A tryptophan, the only one in its sequence, sits among the lysines and arginines of this binding site on Stage V sporulation protein G from Bacillota. The binder is an antibody Fv. Its structures and binding outcomes are all computer predictions, with nothing measured.

Target sequence: MEFKAEIKKTFTGPDKLRAVCSVILDDCFLVKNVRVVEGEKGLFVSLPSRRNVKGEWVEHCFPMTKELRAKLSAAVLEAYEAAVQNEAAAVS

Starting Fv: VH: EVQLEQSGAELMKPGASVKISCKATGYTITDHQLEWIKQRPGHSLEWIGEIDPFYDLTYYNEKVKGKVTFTADASSNTAYMQLSSLTSEDSAVYYCAREDNGFDYWGQGTTLTVSS VL: DIELTQSPATLSVTPGDSVSLSCRASQSISIFLHWYQQKSHESPRLLIKYIKILDSGIPSRFSGSGSGTDFTLSINSVETEDFGVYFCQQDNKYPYTFGGGTKLDIK

Folding the sequences together gives this model.
């Protein structure tokens, strides 16, 4: 399964959100609203989620295997890193 | 049937502020992001920004930073755009549009005329 | 900001002609390209989403193609109701941007 991540916007500031992106699976399936978030252990990738009645974030679309999640996360984080570099270059 | 109804035309003086409303019927505004678009006579469409009423997030085009404020009221199912410190460059038709894999429903537009 | 360049600016045709309208992006926008039609004194109307997917209720004479940076809207056998201005728009990256438009006129 191939992943193409498209970073829509990167963020800086006091909150933990670092990016919003889309992921295209095998050029034929679009997953919108994928997020890059600064966690205590570093950056992580959050899939489309909703709050449940207890106020907890629950993913509604997600990789079911550890290997697939790692592959998706790597693709998103690689795209995020490239986007941050491009924005730094544009500011200069 | 989804419909976005905007407030009526406005004639304003430079330096004033105006608030344009966009009332949704046929869907709940917290289910979709809402886009605001400007169209000056003889110009293309210009994206002003977006509000996500579910997460209470706003994104503004840098070109309008400090001029525009988006709000939404879930109880009236209505979104608002406020423009401040009006100049003649703000004279345009302003649209709200629902985001649902493209801008699938548009308001009828609100004509703003700013004249000295 | 991602610039979308539409060509031609104006296209004059007779009903029954087939036409193609071009949209070029200043950088790759992947699949995130949409097309709108605006008739005189009306709001824009979504025609095509994600390059080639027709919105509900759009006639099949409309089609879209392209990828990455080069996109085309095609109208097979133009009807009188098709005259107006056509805009491409990207939502790959903020700020969202529109092309300058192509006016489709009756000859």
């Amino acid at each position: 399964m191939e992943f193409k991540a498209e970073i829509k916007k990167t963020f800086t500031g006091p909150d933990k959100l670092r990016a919003v992106c889309s992921v295209i699976l095998d050029d034929c399936f679009l997953v919108k609203n994928v997020r890059v978030v600064e966690g205590e252990k570093g950056l992580f990738v959050s899939l489309p989620s909703r709050r449940n009645v207890k106020g907890e974030w629950v993913e509604h679309c997600f990789p079911m295997t550890k290997e697939l999640r790692a592959k998706l996360s790597a693709a998103v984080l690689e795209a995020y890193e490239a986007a941050v570099q491009n924005e730094a270059a544009a500011v200069s | 049937e989804v419909q976005l109804e905007q407030s009526g035309a406005e004639l304003m003086k430079p330096g004033a502020s105006v608030k344009i409303s966009c009332k949704a019927t046929g869907y709940t505004i917290t289910d979709h992001q809402l886009e605001w678009i400007k169209q000056r006579p003889g110009h293309s469409l210009e994206w002003i920004g977006e509000i996500d009423p579910f997460y209470d997030l706003t994104y503004y085009n840098e070109k309008v930073k400090g001029k525009v404020t988006f709000t939404a009221d879930a109880s009236s199912n209505t979104a608002y755009m406020q423009l401040s410190s009006l100049t003649s460059e703000d004279s345009a038709v302003y649209y709200c549009a629902r985001e649902d894999n493209g801008f699938d429903y548009w308001g009828q537009g609100t004509t703003l005329t700013v004249s000295s | 900001d991602i610039e979308l360049t539409q060509s031609p600016a104006t296209l004059s045709v007779t009903p029954g002609d087939s036409v193609s309208l071009s949209c070029r992006a200043s950088q790759s926008i992947s699949i995130f390209l949409h097309w709108y039609q605006q008739k005189s004194h009306e709001s824009p109307r979504l025609l095509i989403k994600y390059i080639k997917i027709l919105d509900s209720g759009i006639p099949s004479r409309f089609s879209g193609s392209g990828s990455g940076t080069d996109f085309t809207l095609s109208i097979n056998s133009v009807e009188t109701e098709d005259f107006g201005v056509y805009f491409c728009q990207q939502d790959n990256k903020y700020p969202y941007t529109f092309g300058g438009g192509t006016k489709l006129d009756i000859k």

Numbering runs sequentially along each chain rather than following an antibody scheme. Binder residues carry VH or VL, and unprefixed residues are the target's. Each step modifies the parent sequence, meaning the best design so far.

## Step 1: VL position 50

Modelling VL tyrosine 50 to glutamate against the target places it far below the parent sequence. The tyrosine, in CDR-L2, rests against Leu30. The variant yields no reliable pose, so its contacts are unknown, but a charged carboxylate is plausibly a poor replacement for a ring covering a leucine.

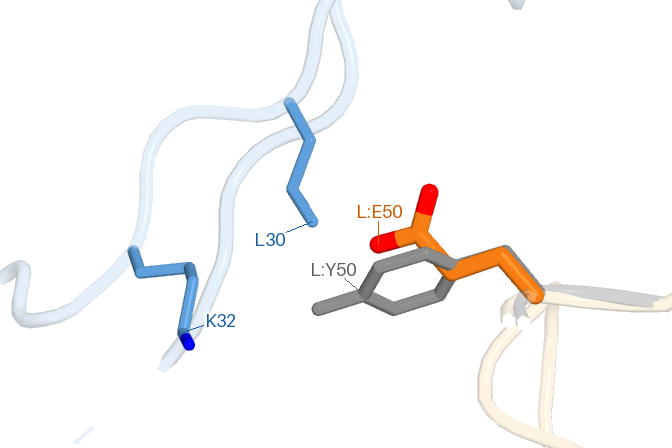
VL tyrosine 50 to glutamate, overlaid on the earlier design's pose near Leu30 and Lys32, with the old side chain gray, the new one orange and target residues blue. Throughout, dashed lines are the polar contacts of just the one model drawn; the description keeps to bonds found in a majority of the models.

## Step 2: VL position 32

With VL phenylalanine 32 changed to tryptophan, the Fv is predicted to bind much less strongly. This CDR-L1 phenylalanine nestles among Glu6, Ser22, Ile24 and Leu30. The model cannot place the variant with confidence, perhaps because the larger indole does not fit that space.

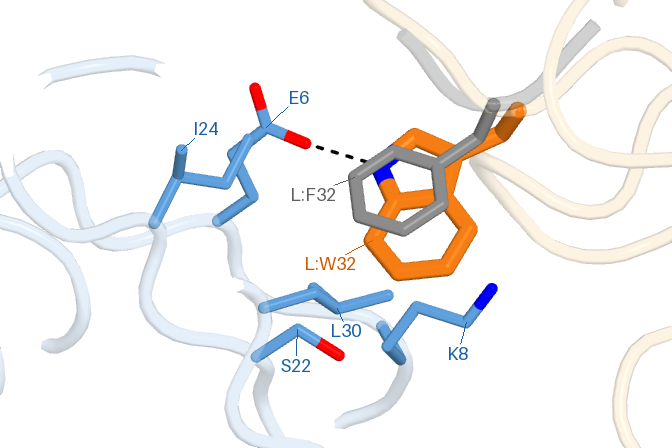
VL phenylalanine 32 to tryptophan, with Glu6, Lys8, Ser22, Ile24 and Leu30.

## Step 3: VH position 55

Between the parent sequence and the VH tyrosine 55 to histidine variant, the better predicted binder is the variant. Both rings lie against Trp57 from CDR-H2, so the contacts do not explain the gain. VH His55 carries forward.

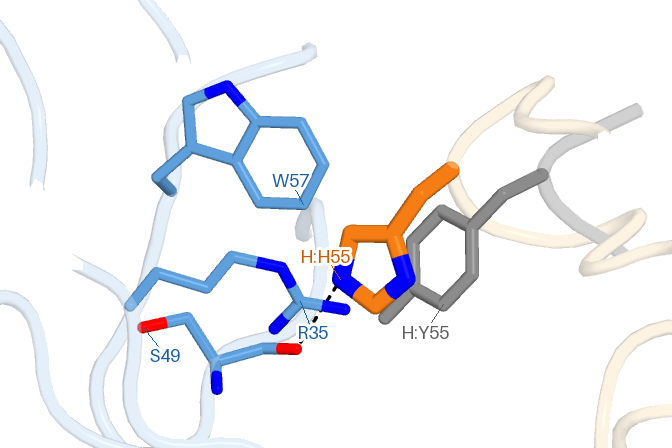
VH tyrosine 55 to histidine, with Arg35, Ser49 and Trp57.

## Step 4: VH 30, 31 and 54, VL 94

With VH threonine 30 to aspartate, VH aspartate 31 to glutamate, VH phenylalanine 54 to asparagine and VL tyrosine 94 to phenylalanine included, the Fv is expected to outbind the parent sequence by a wide margin.

The two CDR-H1 positions previously make no lasting contact. Now VH Asp30 forms a backbone hydrogen bond to Arg50, and VH Glu31 grazes it. VH Asn54 gives up the phenylalanine's spread across Arg50, Arg51 and Trp57, staying against Arg50 and hydrogen bonding to the Arg51 backbone. VL Phe94 preserves the backbone pairing with Lys8 and the packing against Lys8 and Lys9, while VH Gln33 gains a hydrogen bond to Asn33.

Polar partners may suit this arginine-bearing strand, although no substitution can be credited alone. All four are kept.

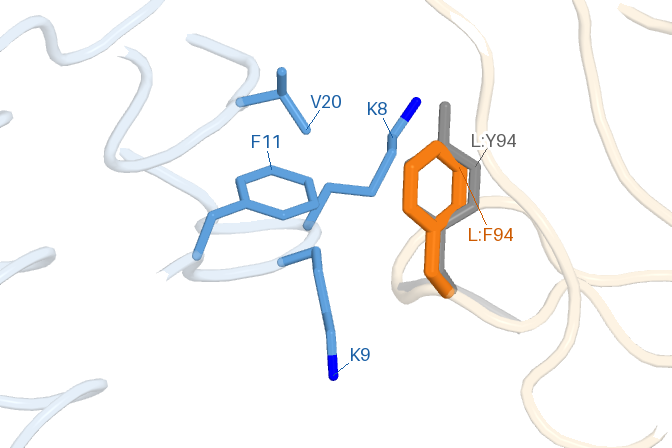
VL tyrosine 94 to phenylalanine, with Lys8, Lys9, Phe11 and Val20.

## Step 5: VH position 101

The VH asparagine 101 to leucine variant is one to drop, with weaker predicted binding. The CDR-H3 asparagine hydrogen bonds to Lys32, whereas leucine has no side-chain acceptor and only brushes it. That probably contributes, though VH Asp56 also loses a salt bridge to Arg51, and VH Asn54 shifts its backbone partner from Arg51 to Ser49.

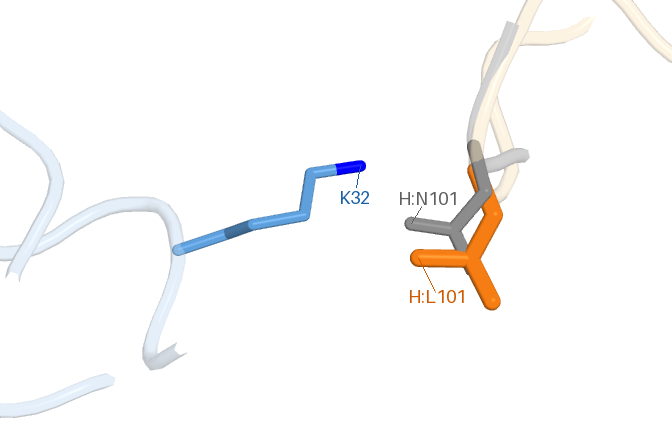
VH asparagine 101 to leucine, beside Lys32.

## Step 6: VL position 92

The calculation puts VL asparagine 92 to glutamate below the parent sequence. The CDR-L3 asparagine only skims Glu6, Ile7 and Lys8. Glutamate brings a negative charge close to Glu6, so repulsion is the likely cost, even on a largely basic site.

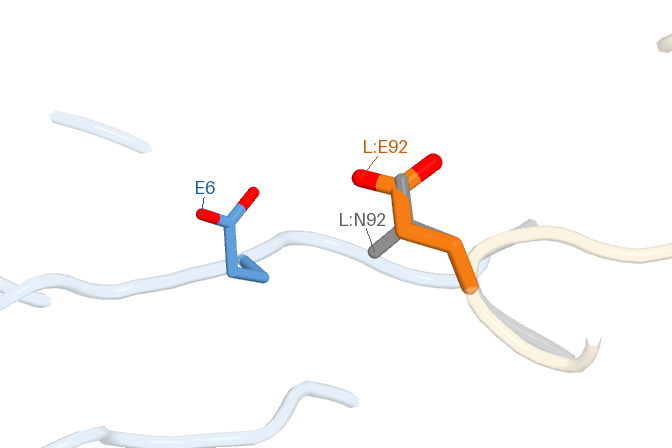
VL asparagine 92 to glutamate, beside Glu6.

## Step 7: VH 57 and 100

If the Fv takes VH leucine 57 to methionine and VH aspartate 100 to glycine, it is predicted to bind more strongly. The methionine trades the leucine's packing against Leu17 for glancing contact with Asp15 and Leu17, and VH position 100 has no persistent contact either way.

Elsewhere, VL Tyr50 gains a hydrogen bond to Lys32, and VH Asn54 meets Trp57 and switches its backbone partner from Arg51 to Ser49. The VH His55 bond to the Ser49 backbone and the VH Asp56 bridge to Arg51 disappear. The benefit may be indirect, perhaps through loop shape. Both substitutions stay.

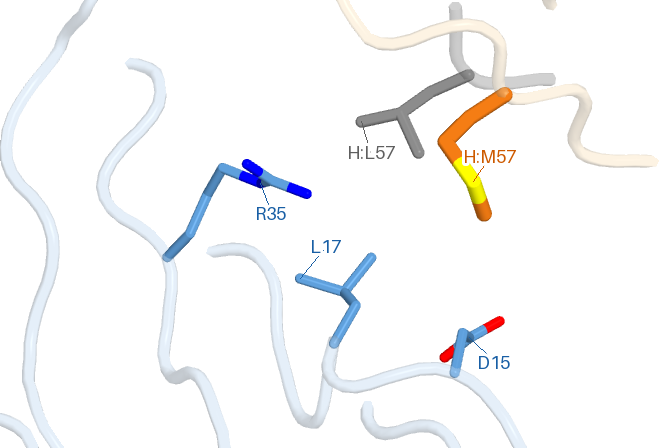
VH leucine 57 to methionine, with Asp15, Leu17 and Arg35.

## Step 8: VL 31, 32 and 92

Set the parent sequence against a variant with VL isoleucine 31 to tryptophan, VL phenylalanine 32 to leucine and VL asparagine 92 to tryptophan, and the better predicted binder is the parent, by far.

VL Trp31 extends from Ile24 to Leu30, and VL Trp92 covers Glu6 and Ile24. But VL Leu32 hardly reaches Leu30 and leaves Glu6 and Ser22. Hydrogen bonds from VL Tyr50 to Lys32 and VL Lys93 to the Ile7 backbone also go. Added bulk around the edges apparently cannot replace the original fit.

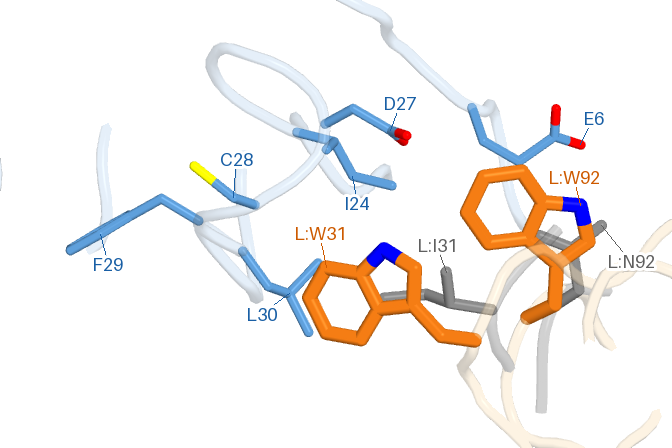
VL isoleucine 31 and asparagine 92, both to tryptophan, with target residues including Glu6, Ile24 and Leu30.

## Step 9: VH 55 and 101, VL 32 and 94

Carrying VH histidine 55 to tyrosine, VH asparagine 101 to glutamine, VL phenylalanine 32 to histidine and VL phenylalanine 94 to glutamine, the Fv is expected to underperform the parent sequence.

VH Tyr55 stays against Arg35 and Trp57, exchanging the histidine's hydrogen bond to Arg35 for one to the Ser49 backbone. The longer VH Gln101 loses the bond to Lys32. VL His32 hydrogen bonds to Glu6 and retains Leu30 but leaves Ser22. VL Gln94 keeps the backbone pairing with Lys8 without packing against it, and VL Tyr96 loses its bond to that lysine. New hydrogen bonds elsewhere evidently do not compensate, and the blame cannot be divided.

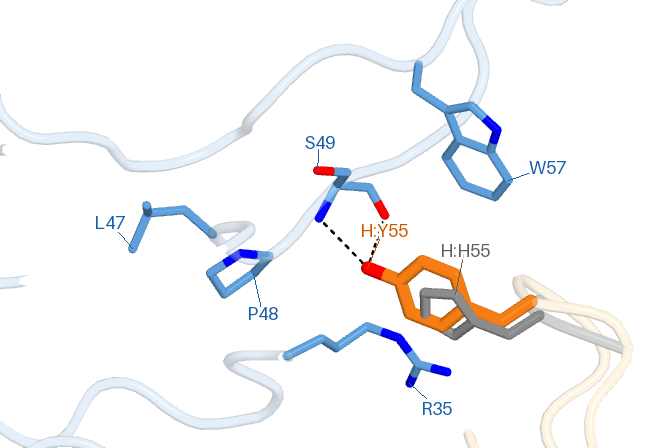
VH histidine 55 to tyrosine, with target residues including Arg35, Ser49 and Trp57.

## Step 10: VH position 28

The VH threonine 28 to proline variant brings no real gain or loss in predicted binding. Neither residue makes lasting target contact. VH Asp30 loses a salt bridge to Arg50 at little apparent cost, and the parent sequence stands.

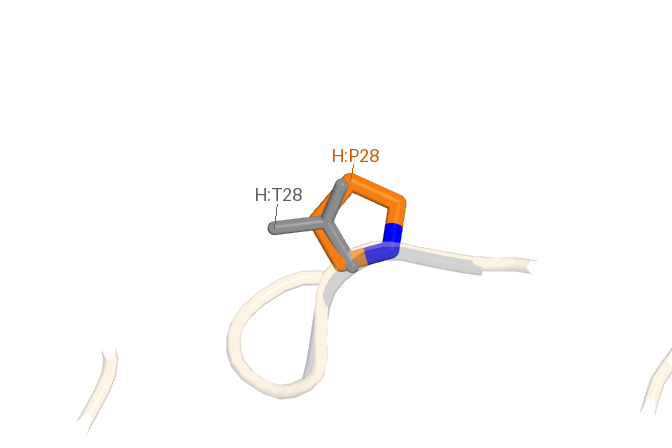
VH threonine 28 to proline, with no target residue near enough to draw.

## Step 11: VL position 93

Computed against the target, VL lysine 93 to serine falls below the parent sequence. The lysine hydrogen bonds to the Ile7 backbone and lies along Lys8. Serine, probably too short, scarcely meets either, and the VL Tyr50 bond to Lys32 goes too.

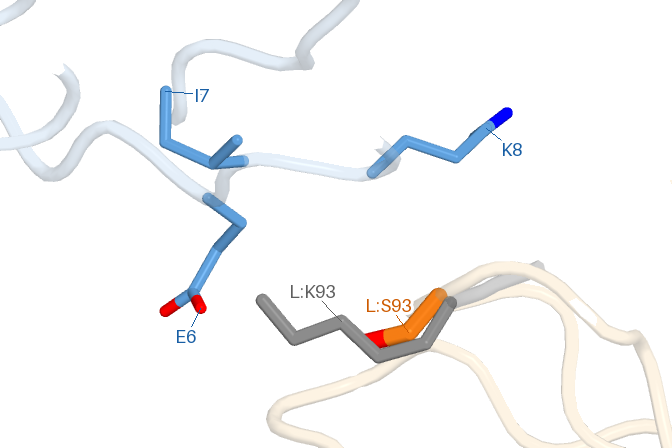
VL lysine 93 to serine, with Glu6, Ile7 and Lys8.

## Step 12: VH 54, VL 50, 91 and 92

Given VH asparagine 54 to leucine, VL tyrosine 50 to phenylalanine, VL aspartate 91 to serine and VL asparagine 92 to threonine, the Fv is predicted to bind less strongly.

VH Leu54 keeps Trp57 and VL Phe50 keeps Leu30, but their hydrogen bonds, to the Ser49 backbone and Lys32 respectively, vanish. VL Ser91 and VL Thr92 remain as peripheral as their predecessors. VH Asp30 also lets go of Arg50, so lost polar contacts are a plausible collective cause.

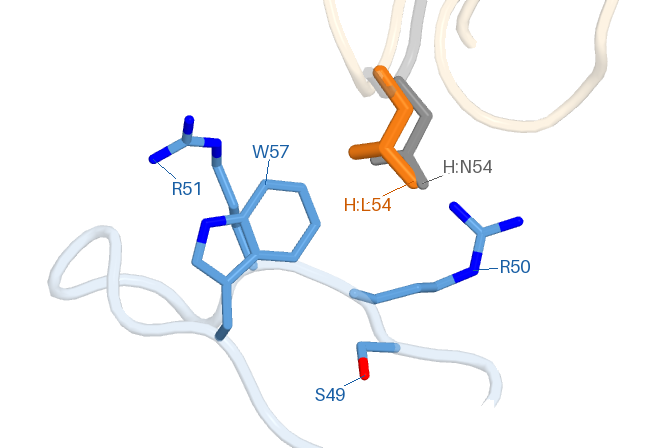
VH asparagine 54 to leucine, with Ser49, Arg50, Arg51 and Trp57.

## Step 13: VH 55 and 99, VL 55

Compare the parent sequence with a variant bearing VH histidine 55 to tyrosine, VH glutamate 99 to aspartate and VL aspartate 55 to glutamate, and the better predicted binder is the variant.

VH Tyr55 again swaps the Arg35 hydrogen bond for one to the Ser49 backbone while lying against Arg35 and Trp57. VH Asp99 preserves the salt bridge to Lys32, VL position 55 stays out of steady contact, and VL Tyr50 loses its Lys32 bond. These contacts do not clearly explain the gain. Since histidine wins in step 3, the preferred ring may depend on its surroundings. All three substitutions carry forward.

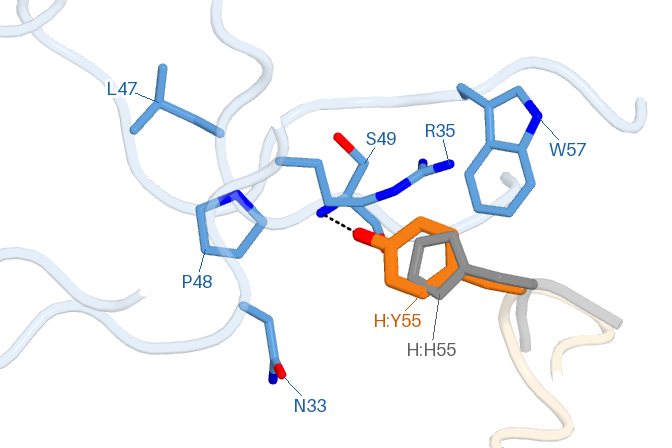
VH histidine 55 to tyrosine, with target residues including Asn33, Arg35, Ser49 and Trp57.

## Step 14: VH 54, VL 32 and 94

As long as it includes VH asparagine 54 to serine, VL phenylalanine 32 to leucine and VL phenylalanine 94 to tyrosine, the Fv is expected to trail the parent sequence badly.

VH Ser54 loses the Ser49 backbone bond and Arg50 packing, only grazing Trp57, and VH Asp30 loses its backbone bond to Arg50. VL Leu32 makes only faint contact with Ser22 and Leu30. VL Tyr94 matches the phenylalanine's contacts, making the two shrunken side chains likelier culprits.

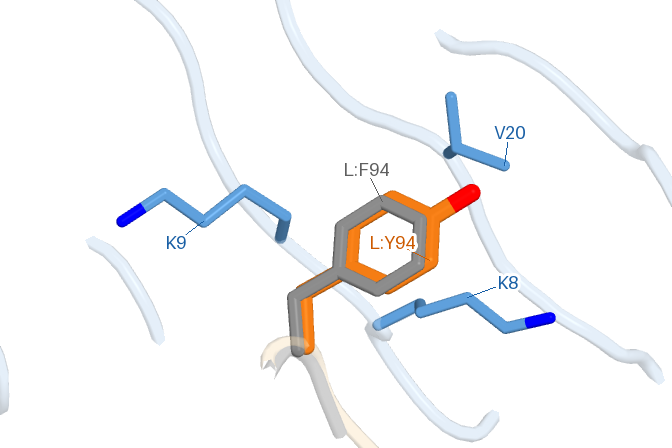
VL phenylalanine 94 to tyrosine, with Lys8, Lys9 and Val20.

## Step 15: VH 54, 59 and 99, VL 92

The variant combining VH asparagine 54 to tyrosine, VH tyrosine 59 to methionine, VH aspartate 99 to tyrosine and VL asparagine 92 to aspartate is one to discard, with far weaker predicted binding.

VH Tyr54 lies against Arg50 and Trp57 and bonds to the backbone of Arg51 instead of Ser49. VH Met59 keeps Phe11 and adds Lys9. VH Tyr99 hydrogen bonds to Lys8 and leans on Lys32, but the salt bridge is gone. VL Asp92 puts an acid beside Glu6, as in step 6. These two charge changes may outweigh the extra packing.

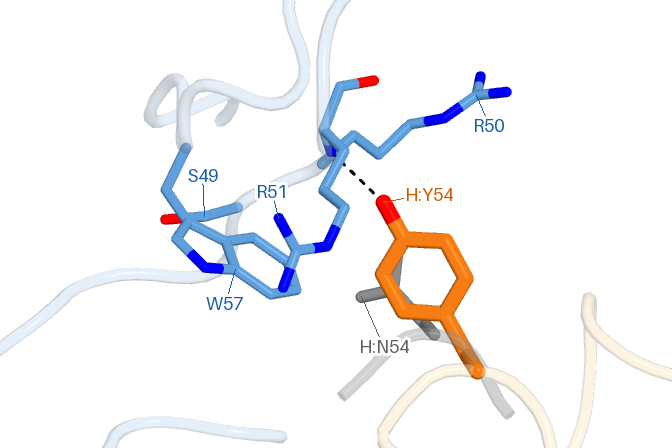
VH asparagine 54 to tyrosine, with Ser49, Arg50, Arg51 and Trp57.

## What the predictions favor

The best design comes from step 13. It has a confidently modelled interface and is predicted to bind far better than the starting Fv.

Final Fv: VH: EVQLEQSGAELMKPGASVKISCKATGYTIDEHQLEWIKQRPGHSLEWIGEIDPNYDMTYYNEKVKGKVTFTADASSNTAYMQLSSLTSEDSAVYYCARDGNGFDYWGQGTTLTVSS VL: DIELTQSPATLSVTPGDSVSLSCRASQSISIFLHWYQQKSHESPRLLIKYIKILESGIPSRFSGSGSGTDFTLSINSVETEDFGVYFCQQDNKFPYTFGGGTKLDIK

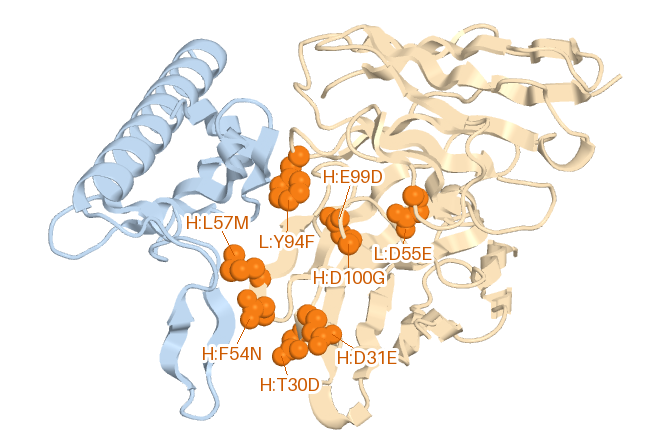
The final complex, with the target pale blue, the binder pale orange and side chains that differ from the start as orange spheres.

The predictions favor phenylalanine at VL 32, among Glu6, Ser22, Ile24 and Leu30, with VL Tyr50 also covering Leu30. Along the Ile7 to Lys9 strand, they favor the long VL Lys93 reaching the backbone, an aromatic at VL 94 and VL Tyr96 bonding to Lys8. Lys32 appears to want an acid at VH 99 and asparagine at VH 101.

Around Ser49, Arg50 and Trp57, the favored arrangement is VH Asp30, VH Glu31 and VH Asn54, supported only as a group, with tyrosine or histidine at VH 55.

Avoid an acid at VL 92 or VL 50, a short side chain at VL 93, leucine at VH 101 and tryptophan at VL 32. Leucine and histidine at VL 32 also look unpromising, although they appear only alongside other substitutions.